Side-chain swaps in a nanobody against an HNH domain-containing protein

The target was an HNH domain-containing protein from Clostridiaceae: MPIYRICTECGKRVLAGTLCSCEDKRRKEKYREYKHRRLQDKEERLRQRFYSNSTWLNLSEVIKKHYLGLCVLCWKQGLEEENQFTHHIETVKDRPDLRLREDNLIPLCDCCHKKVHRKMEMSYKDKVEIQNTLKNLIHEFNKEFYK

The starting nanobody, numbered sequentially along its chain: QVQLVESGGGLVQAGGSLRLSCAASGRTFGGQASGWFRQAPGKEREIVGAISIGGRNTYYADSVRGRVTISRDYAQNTVYLQMNSLKPEDTAVYYCAAEGGRSRLSSVENFRGDYWGQGTQVTVSS

Co-folded model of the target and the binder:
Amino acid sequence: MPIYRICTECGKRVLAGTLCSCEDKRRKEKYREYKHRRLQDKEERLRQRFYSNSTWLNLSEVIKKHYLGLCVLCWKQGLEEENQFTHHIETVKDRPDLRLREDNLIPLCDCCHKKVHRKMEMSYKDKVEIQNTLKNLIHEFNKEFYK
Amino acid sequence: QVQLVESGGGLVQAGGSLRLSCAASGRTFGGQASGWFRQAPGKEREIVGAISIGGRNTYYADSVRGRVTISRDYAQNTVYLQMNSLKPEDTAVYYCAAEGGRSRLSSVENFRGDYWGQGTQVTVSS
């Protein structure tokens, strides 16, 4: 005589010792969430290691001084605001080979840095557009101040 | 350590023009707000004008507004004061000045001058 139980998710009668389809779906969903969290933790550890490295910290300060302590986006808009972050135009994740390249680094204030990150997350087209804008700004600034 | 050297002063007739230059040693001048002061005989030193670090903002005193222009040449690390329509009242020693350290990036109206040149004499004859 088979023994049945009631699924707590959908209320269907299922054979004891087996999974309902909705229980299986939730189990698979929890596993996907676990894997995603573990990958994010690993990526965060690698990111923190790079940004705490003295090679990066020294280069970042050199870059900030090269741009006269200015946020380059504010400067383009006719404003003079102090830079706070050295931004990677091509991200360290996407292009680790460019992570210490001066032509991939542009200093920004906190406000502009947040705006750039937001635009990079909107769409692939928006990301490419802002990356090209920032690359052009490097050339414009250097032409104005350094030849 | 910043060294500022003015040049271009001299004797000029009223209505004439003169361009003063201020050369700085090192990159610090390019990262500093800068400007010009003057001191006439028997008078207190007064601001003539200032220009921001990035060159986007300028200030001119009312006594010279419309007759002077401050500009920069970052490649030569030099600041200029172009003076037109000169009057005998413009006769003074003109000093180039720069801000030191972490100065105000956007506030040329409050330019104070932490580093000074030796000055150059401008004499406007009637």
């Amino acid at each position: 005589m088979p023994i049945y139980r009631i699924c707590t998710e959908c209320g269907k009668r299922v054979l004891a010792g087996t999974l309902c389809s909705c229980e299986d779906k939730r189990r698979k969903e929890k596993y996907r969430e676990y894997k995603h969290r573990r990958l994010q933790d690993k990526e965060e550890r690698l990111r923190q290691r790079f940004y705490s490295n003295s090679t990066w910290l020294n280069l970042s300060e050199v870059i900030k001084k090269h741009y006269l302590g200015l946020c380059v986006l504010c400067w383009k808009q006719g404003l003079e605001e102090e830079n706070q972050f050295t931004h990677h135009i091509e991200t360290v994740k996407d292009r680790p080979d460019l992570r210490l390249r001066e032509d991939n680094l542009i200093p920004l204030c906190d406000c502009c840095h947040k705006k750039v990150h937001r635009k990079m997350e909107m769409s692939y087209k928006d990301k490419v557009e802002i990356q090209n804008t920032l690359k052009n700004l490097i050339h414009e600034f250097n032409k104005e101040f350094y030849k | 350590q910043v060294q500022l050297v003015e040049s271009g002063g001299g004797l000029v007739q009223a209505g004439g023009s003169l361009r003063l230059s201020c050369a700085a040693s090192g990159r610090t001048f390019g990262g500093q707000a800068s400007g010009w002061f003057r001191q006439a005989p028997g008078k207190e030193r007064e601001i003539v004008g200032a220009i921001s670090i990035g060159g986007r903002n300028t200030y001119y005193a009312d006594s010279v507004r419309g007759r002077v222009t401050i500009s920069r040449d970052y490649a030569q690390n030099t600041v200029y004061l172009q003076m037109n329509s000169l009057k005998p009242e413009d006769t003074a020693v003109y000093y180039c000045a720069a801000e030191g350290g972490r100065s105000r990036l956007s506030s040329v109206e409050n330019f104070r001058g932490d580093y000074w040149g030796q000055g150059t004499q401008v004499t406007v004859s009637s």

All structures and binding changes here were computed by a model, and none was measured.

According to the structural model, the first variant, I53->N/G55->R in CDR2, decreased binding. In the starting design, I53 lay against target L68, and both positions hydrogen-bonded to target E80 through their backbones. The variant could not be placed reliably on the target. Losing a hydrophobic side chain or crowding a glycine position might each have been responsible, and the starting sequence remained the working design.

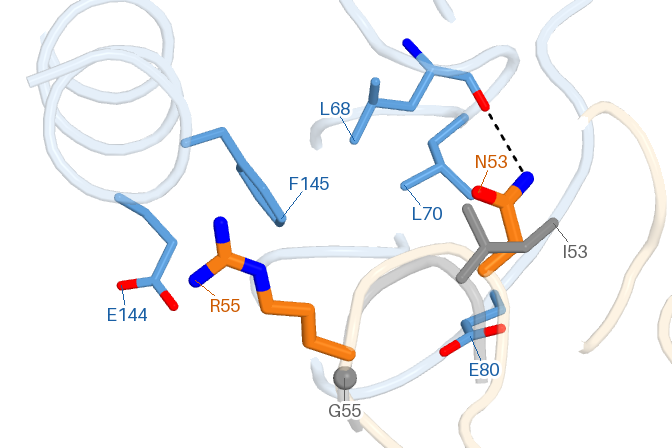
I53->N/G55->R near target L68, L70 and E80, with old side chains in gray, new ones in orange and target residues in blue. Throughout, dashed lines are the polar contacts of just the one model drawn; some don't hold up in repeat predictions, and the text doesn't count them.

For G54->T, also in CDR2, the model expected binding to rise. Glycine had offered only a backbone hydrogen bond to target E80. Threonine kept it, added another through its hydroxyl, and packed against target E80 and F145. These gains apparently outweighed the loss of the backbone bonds from binder G55 and R56 to E80, and of R56's contact with target G78. The swap was kept.

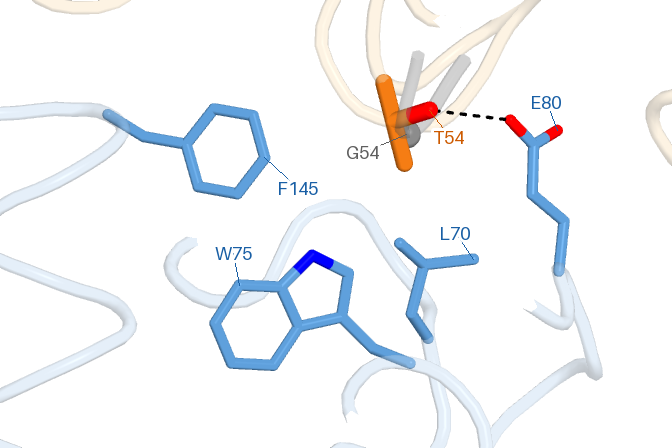
G54->T with target L70, W75, E80 and F145.

G30->R/T54->A was worth a look, because it improved predicted binding. In CDR1, G30 had grazed target L68, and arginine only added a light touch on target Y146. Alanine gave up threonine's hydroxyl bond but kept the backbone bond to target E80 and the packing on E80 and F145, suggesting that a methyl group sufficed there. Binder R56 regained its backbone bond to E80 and gained packing on target W75, while binder L105 gained contact with target E82. Neither swap could be credited alone, and both entered the working design.

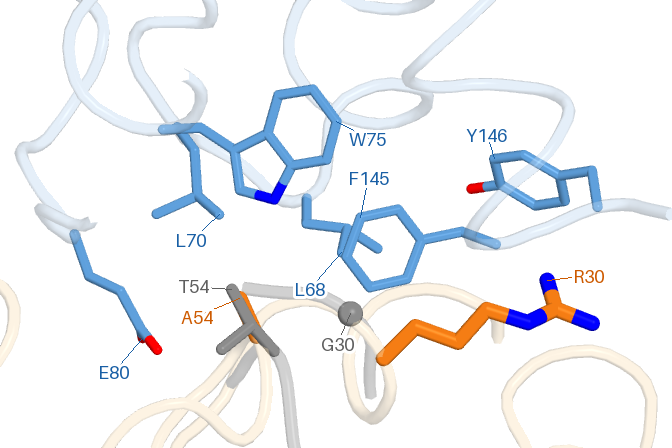
G30->R/T54->A with target L68, W75, E80, F145 and Y146.

According to the model, S52->G in CDR2 greatly decreased binding. Serine had hydrogen-bonded to target E80, whereas glycine hardly reached it. New contacts from binder R30 to target L68, F145 and Y146 did not compensate. A carboxylate enclosed by a loop needs hydrogen-bond donors, and this hydroxyl was probably an important one. S52 stayed.

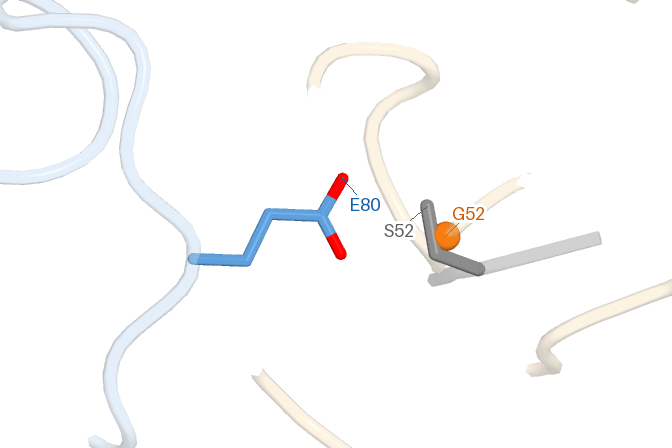
S52->G beside target E80.

For R102->F in CDR3, the model expected binding to rise. Arginine had made no lasting contact, while phenylalanine packed against target L70, E81 and E82. Glutamates are charged at the tip but have nonpolar stems, so together with a leucine they can seat a ring. Binder R104 also formed a salt bridge with target E81, although binder L105 lost its contact with E82. F102 joined the working design.

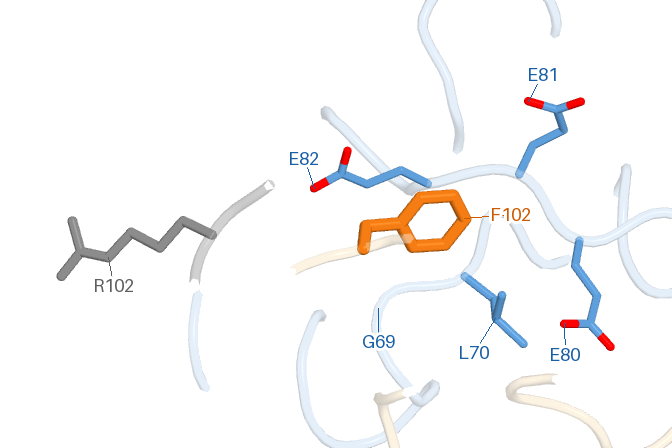
R102->F with target L70, E81 and E82, the old binder overlaid on the new pose.

I53->L/R104->K, in CDR2 and CDR3, merited attention because it severely impaired predicted binding. Like isoleucine, leucine packed on target L70 and made the backbone bond to target E80. Lysine preserved the salt bridge with target E81 and also packed against it, and binder R30 settled onto target L68. The contacts did not explain the drop, and both swaps were discarded.

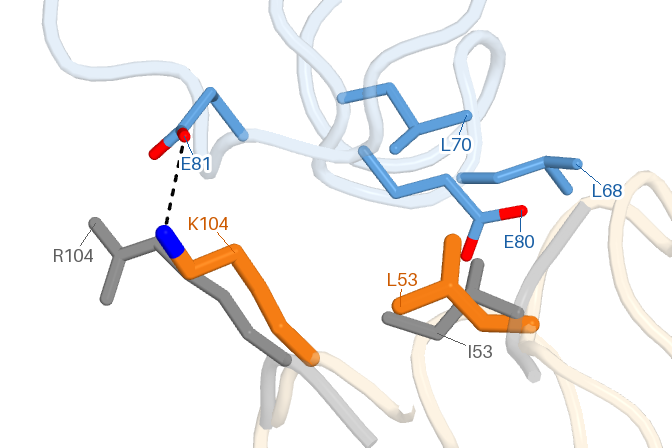
I53->L/R104->K with target L68, L70, E80 and E81.

The structural model indicated that A54->T/F102->M greatly decreased binding. Threonine restored its extra hydrogen bond to target E80. Methionine lay against target G69 and E82, losing the ring's contacts with target L70 and E81. Since threonine had been tolerated earlier, the missing ring was the likelier cause, though the swaps were not tested separately in this design. Neither was kept.

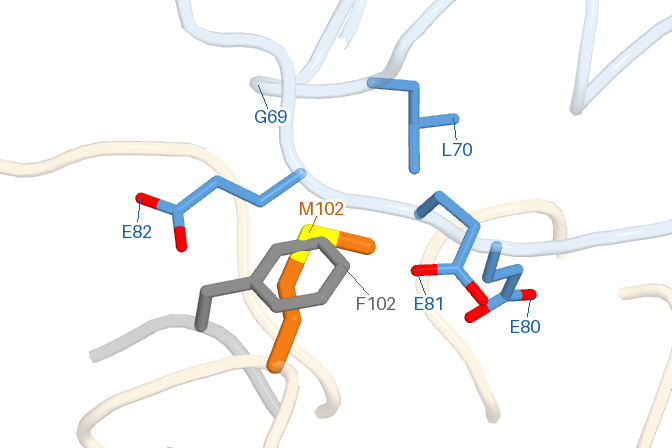
F102->M with target G69, L70, E81 and E82.

For R30->F/F102->H, the model expected binding to fall steeply. Position 30 traded light touches on target L68 and Y146 for an equally faint one on target K65. Histidine only brushed target E82 and left L70 and E81 uncovered, so a smaller, more polar ring seemed a poor substitute for phenylalanine. The working design was unchanged.

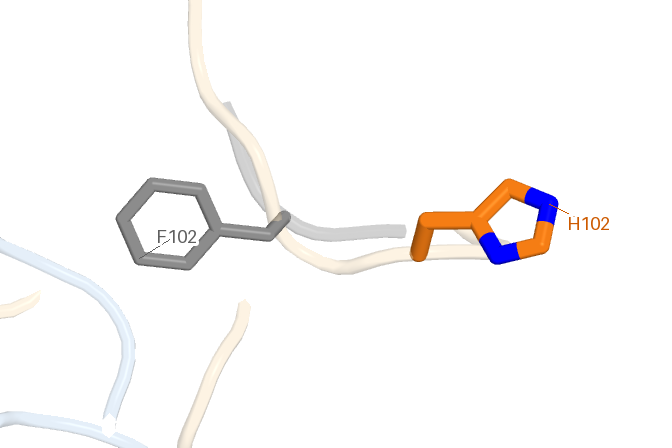
F102->H, with the old binder overlaid on the new pose and no target residue near enough to draw.

R30->V/I53->L was worth examining, because it impaired predicted binding. Valine packed on target K65 instead of grazing L68 and Y146. Leucine retained the backbone bond to target E80 and packed on target L68 as well as L70. The added packing gave no explanation for the decline. Both variants carrying L53 had fared worse, hinting at a preference for isoleucine's shape, but each had a second swap. This pair was dropped.

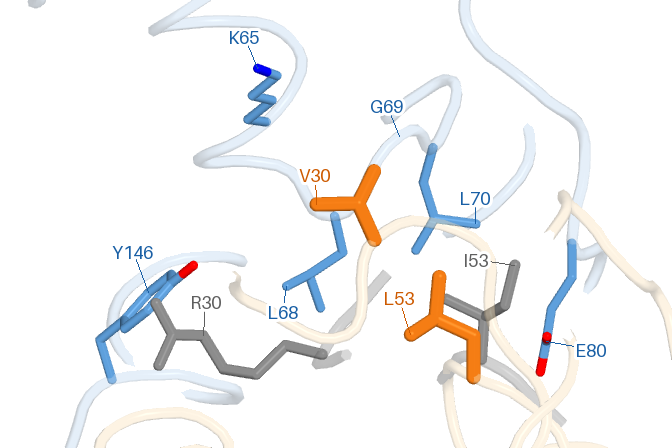
R30->V/I53->L with target K65, L68, L70 and E80.

According to the model, R27->T/A54->R sharply decreased binding. R27 in CDR1 had no stable contact, whereas A54 sat against target E80 and F145. No dependable pose emerged for the variant. Arginine might seem a natural partner for E80, but it was plausibly too large for a place that had accepted glycine, threonine and alanine. An effect of T27 could not be excluded, and neither swap was retained.

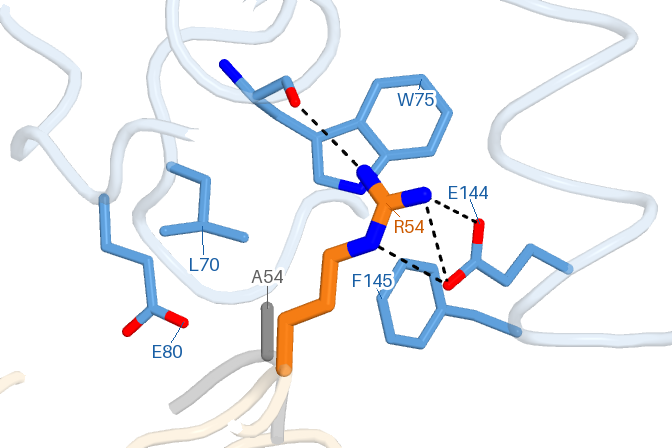
A54->R near target W75, E80 and F145.

For R56->K/F102->L, the model expected binding to fall. In CDR2, R56 had packed on target W75 and G78 and hydrogen-bonded to the W75 backbone. Lysine contacted target G78 and E80, with a backbone bond to E80, but lost W75, perhaps because it lacks arginine's flat, donor-rich tip. Leucine, like methionine before it, reached target G69 and E82 but missed L70 and E81. Either loss could have mattered, and both swaps were rejected.

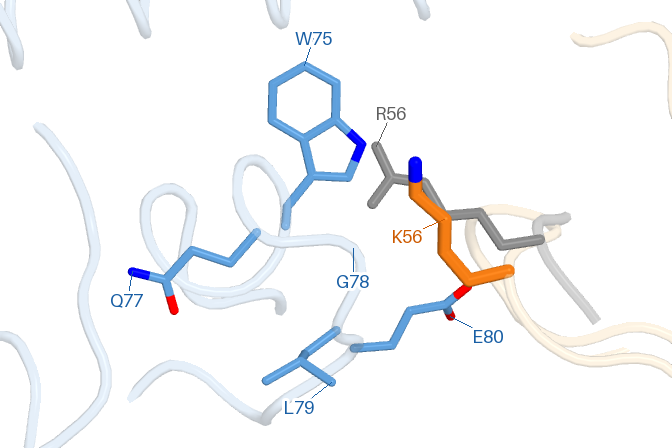
R56->K with target W75, G78 and E80.

T28->D/S106->G deserved a look, because it improved predicted binding. Neither position 28 in CDR1 nor position 106 in CDR3 had a persistent target contact before or after, so contacts could not account for the gain. An effect on loop shape or overall charge was possible. Both swaps were carried into the working design.

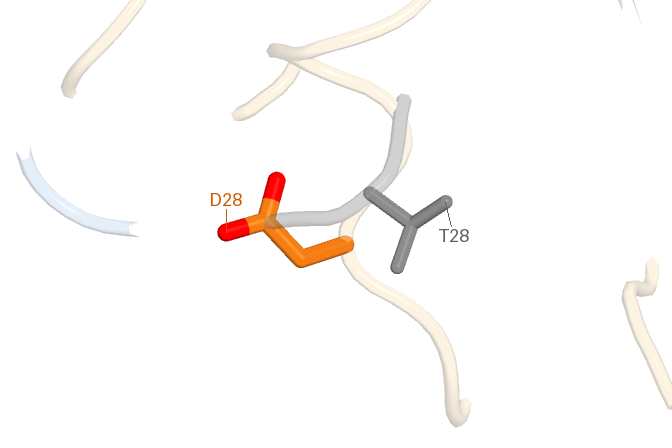
T28->D, with no target residue near enough to draw.

According to the structural model, G31->K in CDR1 greatly decreased binding. Glycine had only skimmed target L68. Lysine packed on target L68 and G69, and binder R30 also packed on L68. The added contact may have come at the cost of crowding or a strained loop, and the swap was set aside.

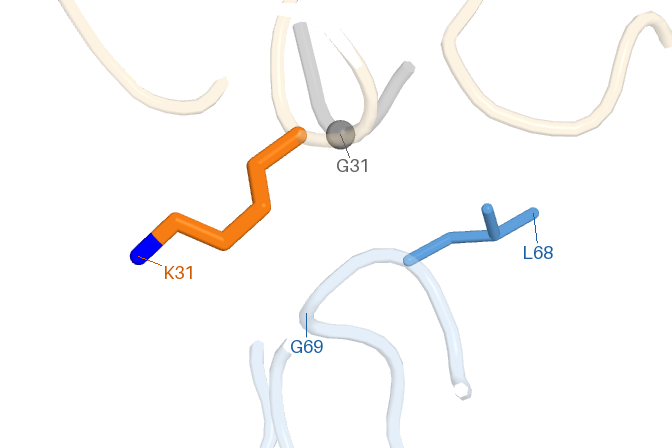
G31->K with target L68 and G69.

For G31->F, the model expected binding to fall a long way. Phenylalanine lost glycine's faint touch on target L68 and found no stable contact of its own. With both a charged and an aromatic side chain faring badly, the position probably needed glycine's small size or backbone freedom. G31 stayed.

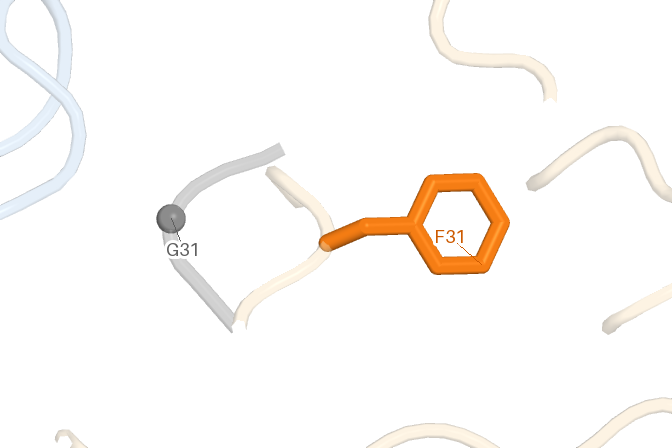
G31->F, with the old binder overlaid on the new pose and no target residue near enough to draw.

R56->N/F102->Y was instructive, because it strongly impaired predicted binding. Asparagine packed on target E80 and bonded to it through both side chain and backbone, but gave up arginine's hold on target W75 and G78. Tyrosine rested on target G69 instead of L70, E81 and E82, and binder R104 lost its salt bridge with E81. The added hydroxyl may have displaced the ring, though the blame could not be divided. Neither swap was adopted.

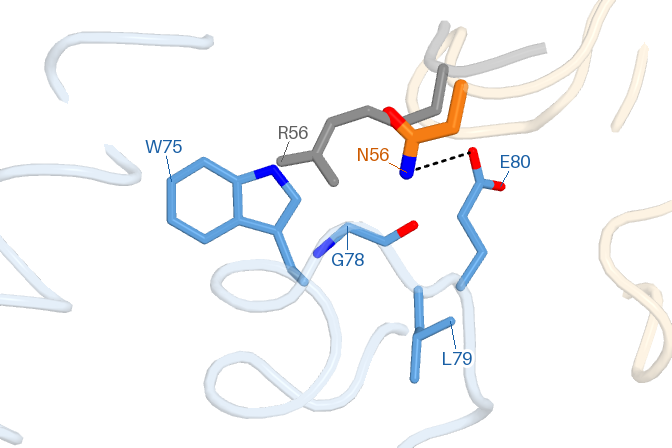
R56->N with target W75, G78 and E80.

According to the model, R30->I decreased binding. Isoleucine packed on target L68, which arginine had only grazed along with Y146, so the contacts offered little explanation. Every hydrophobic replacement here had been in a poorer variant, suggesting that this position at the edge of the interface preferred a long polar side chain. R30 stayed.

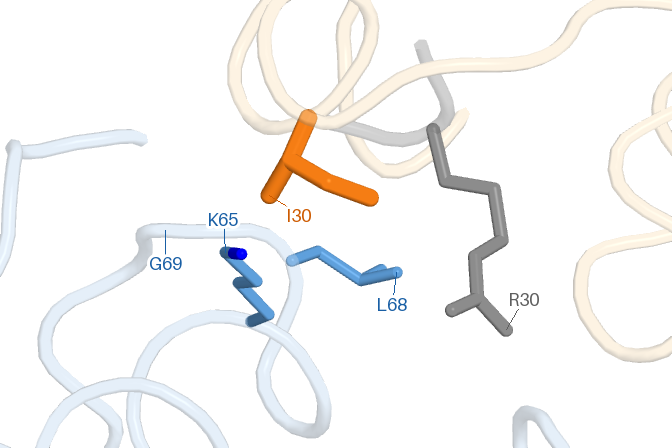
R30->I with target K65, L68 and G69, the old binder overlaid on the new pose.

The best design overall carried T28->D/G30->R/G54->A/R102->F/S106->G. Its interface was modelled with confidence, and its predicted binding was far better than that of the starting nanobody.

Its sequence was: QVQLVESGGGLVQAGGSLRLSCAASGRDFRGQASGWFRQAPGKEREIVGAISIAGRNTYYADSVRGRVTISRDYAQNTVYLQMNSLKPEDTAVYYCAAEGGFSRLGSVENFRGDYWGQGTQVTVSS

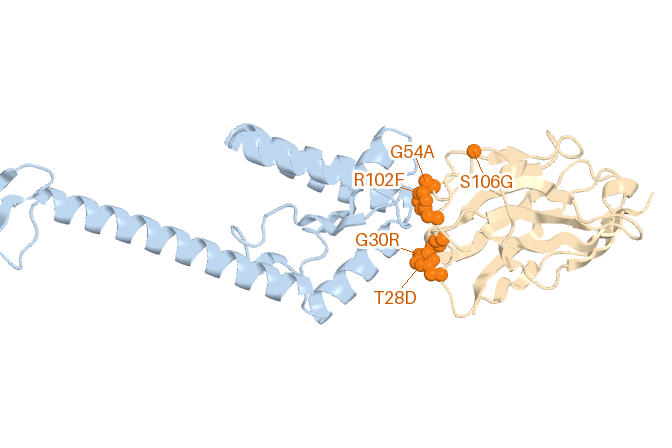
The final complex, with the target in pale blue, the binder in pale orange and side chains that differ from the start as orange spheres.

The predictions favored a binder whose CDR2 surrounded target E80 with hydrogen-bond donors: the S52 hydroxyl and the backbones of I53, A54 and R56. Around this polar center, they favored hydrophobic I53 on target L68 and L70, a small residue at 54 against target F145, and arginine at 56 along target W75 and G78. The binder's framework Y74, never varied, also covered target L68 and F145. In CDR3, they favored phenylalanine at 102 across target L70, E81 and E82, with R104 pairing with E81. Binder R30, D28 and G106 belonged to the preferred design for less clear reasons.

The clearest things to avoid, by these predictions, were removing the binder's S52 hydroxyl, putting a large side chain at 31, and placing isoleucine at 30. On the weaker evidence of paired swaps, they also disfavored arginine at 54 or 55 and even close substitutes for I53, R56, F102 and R104.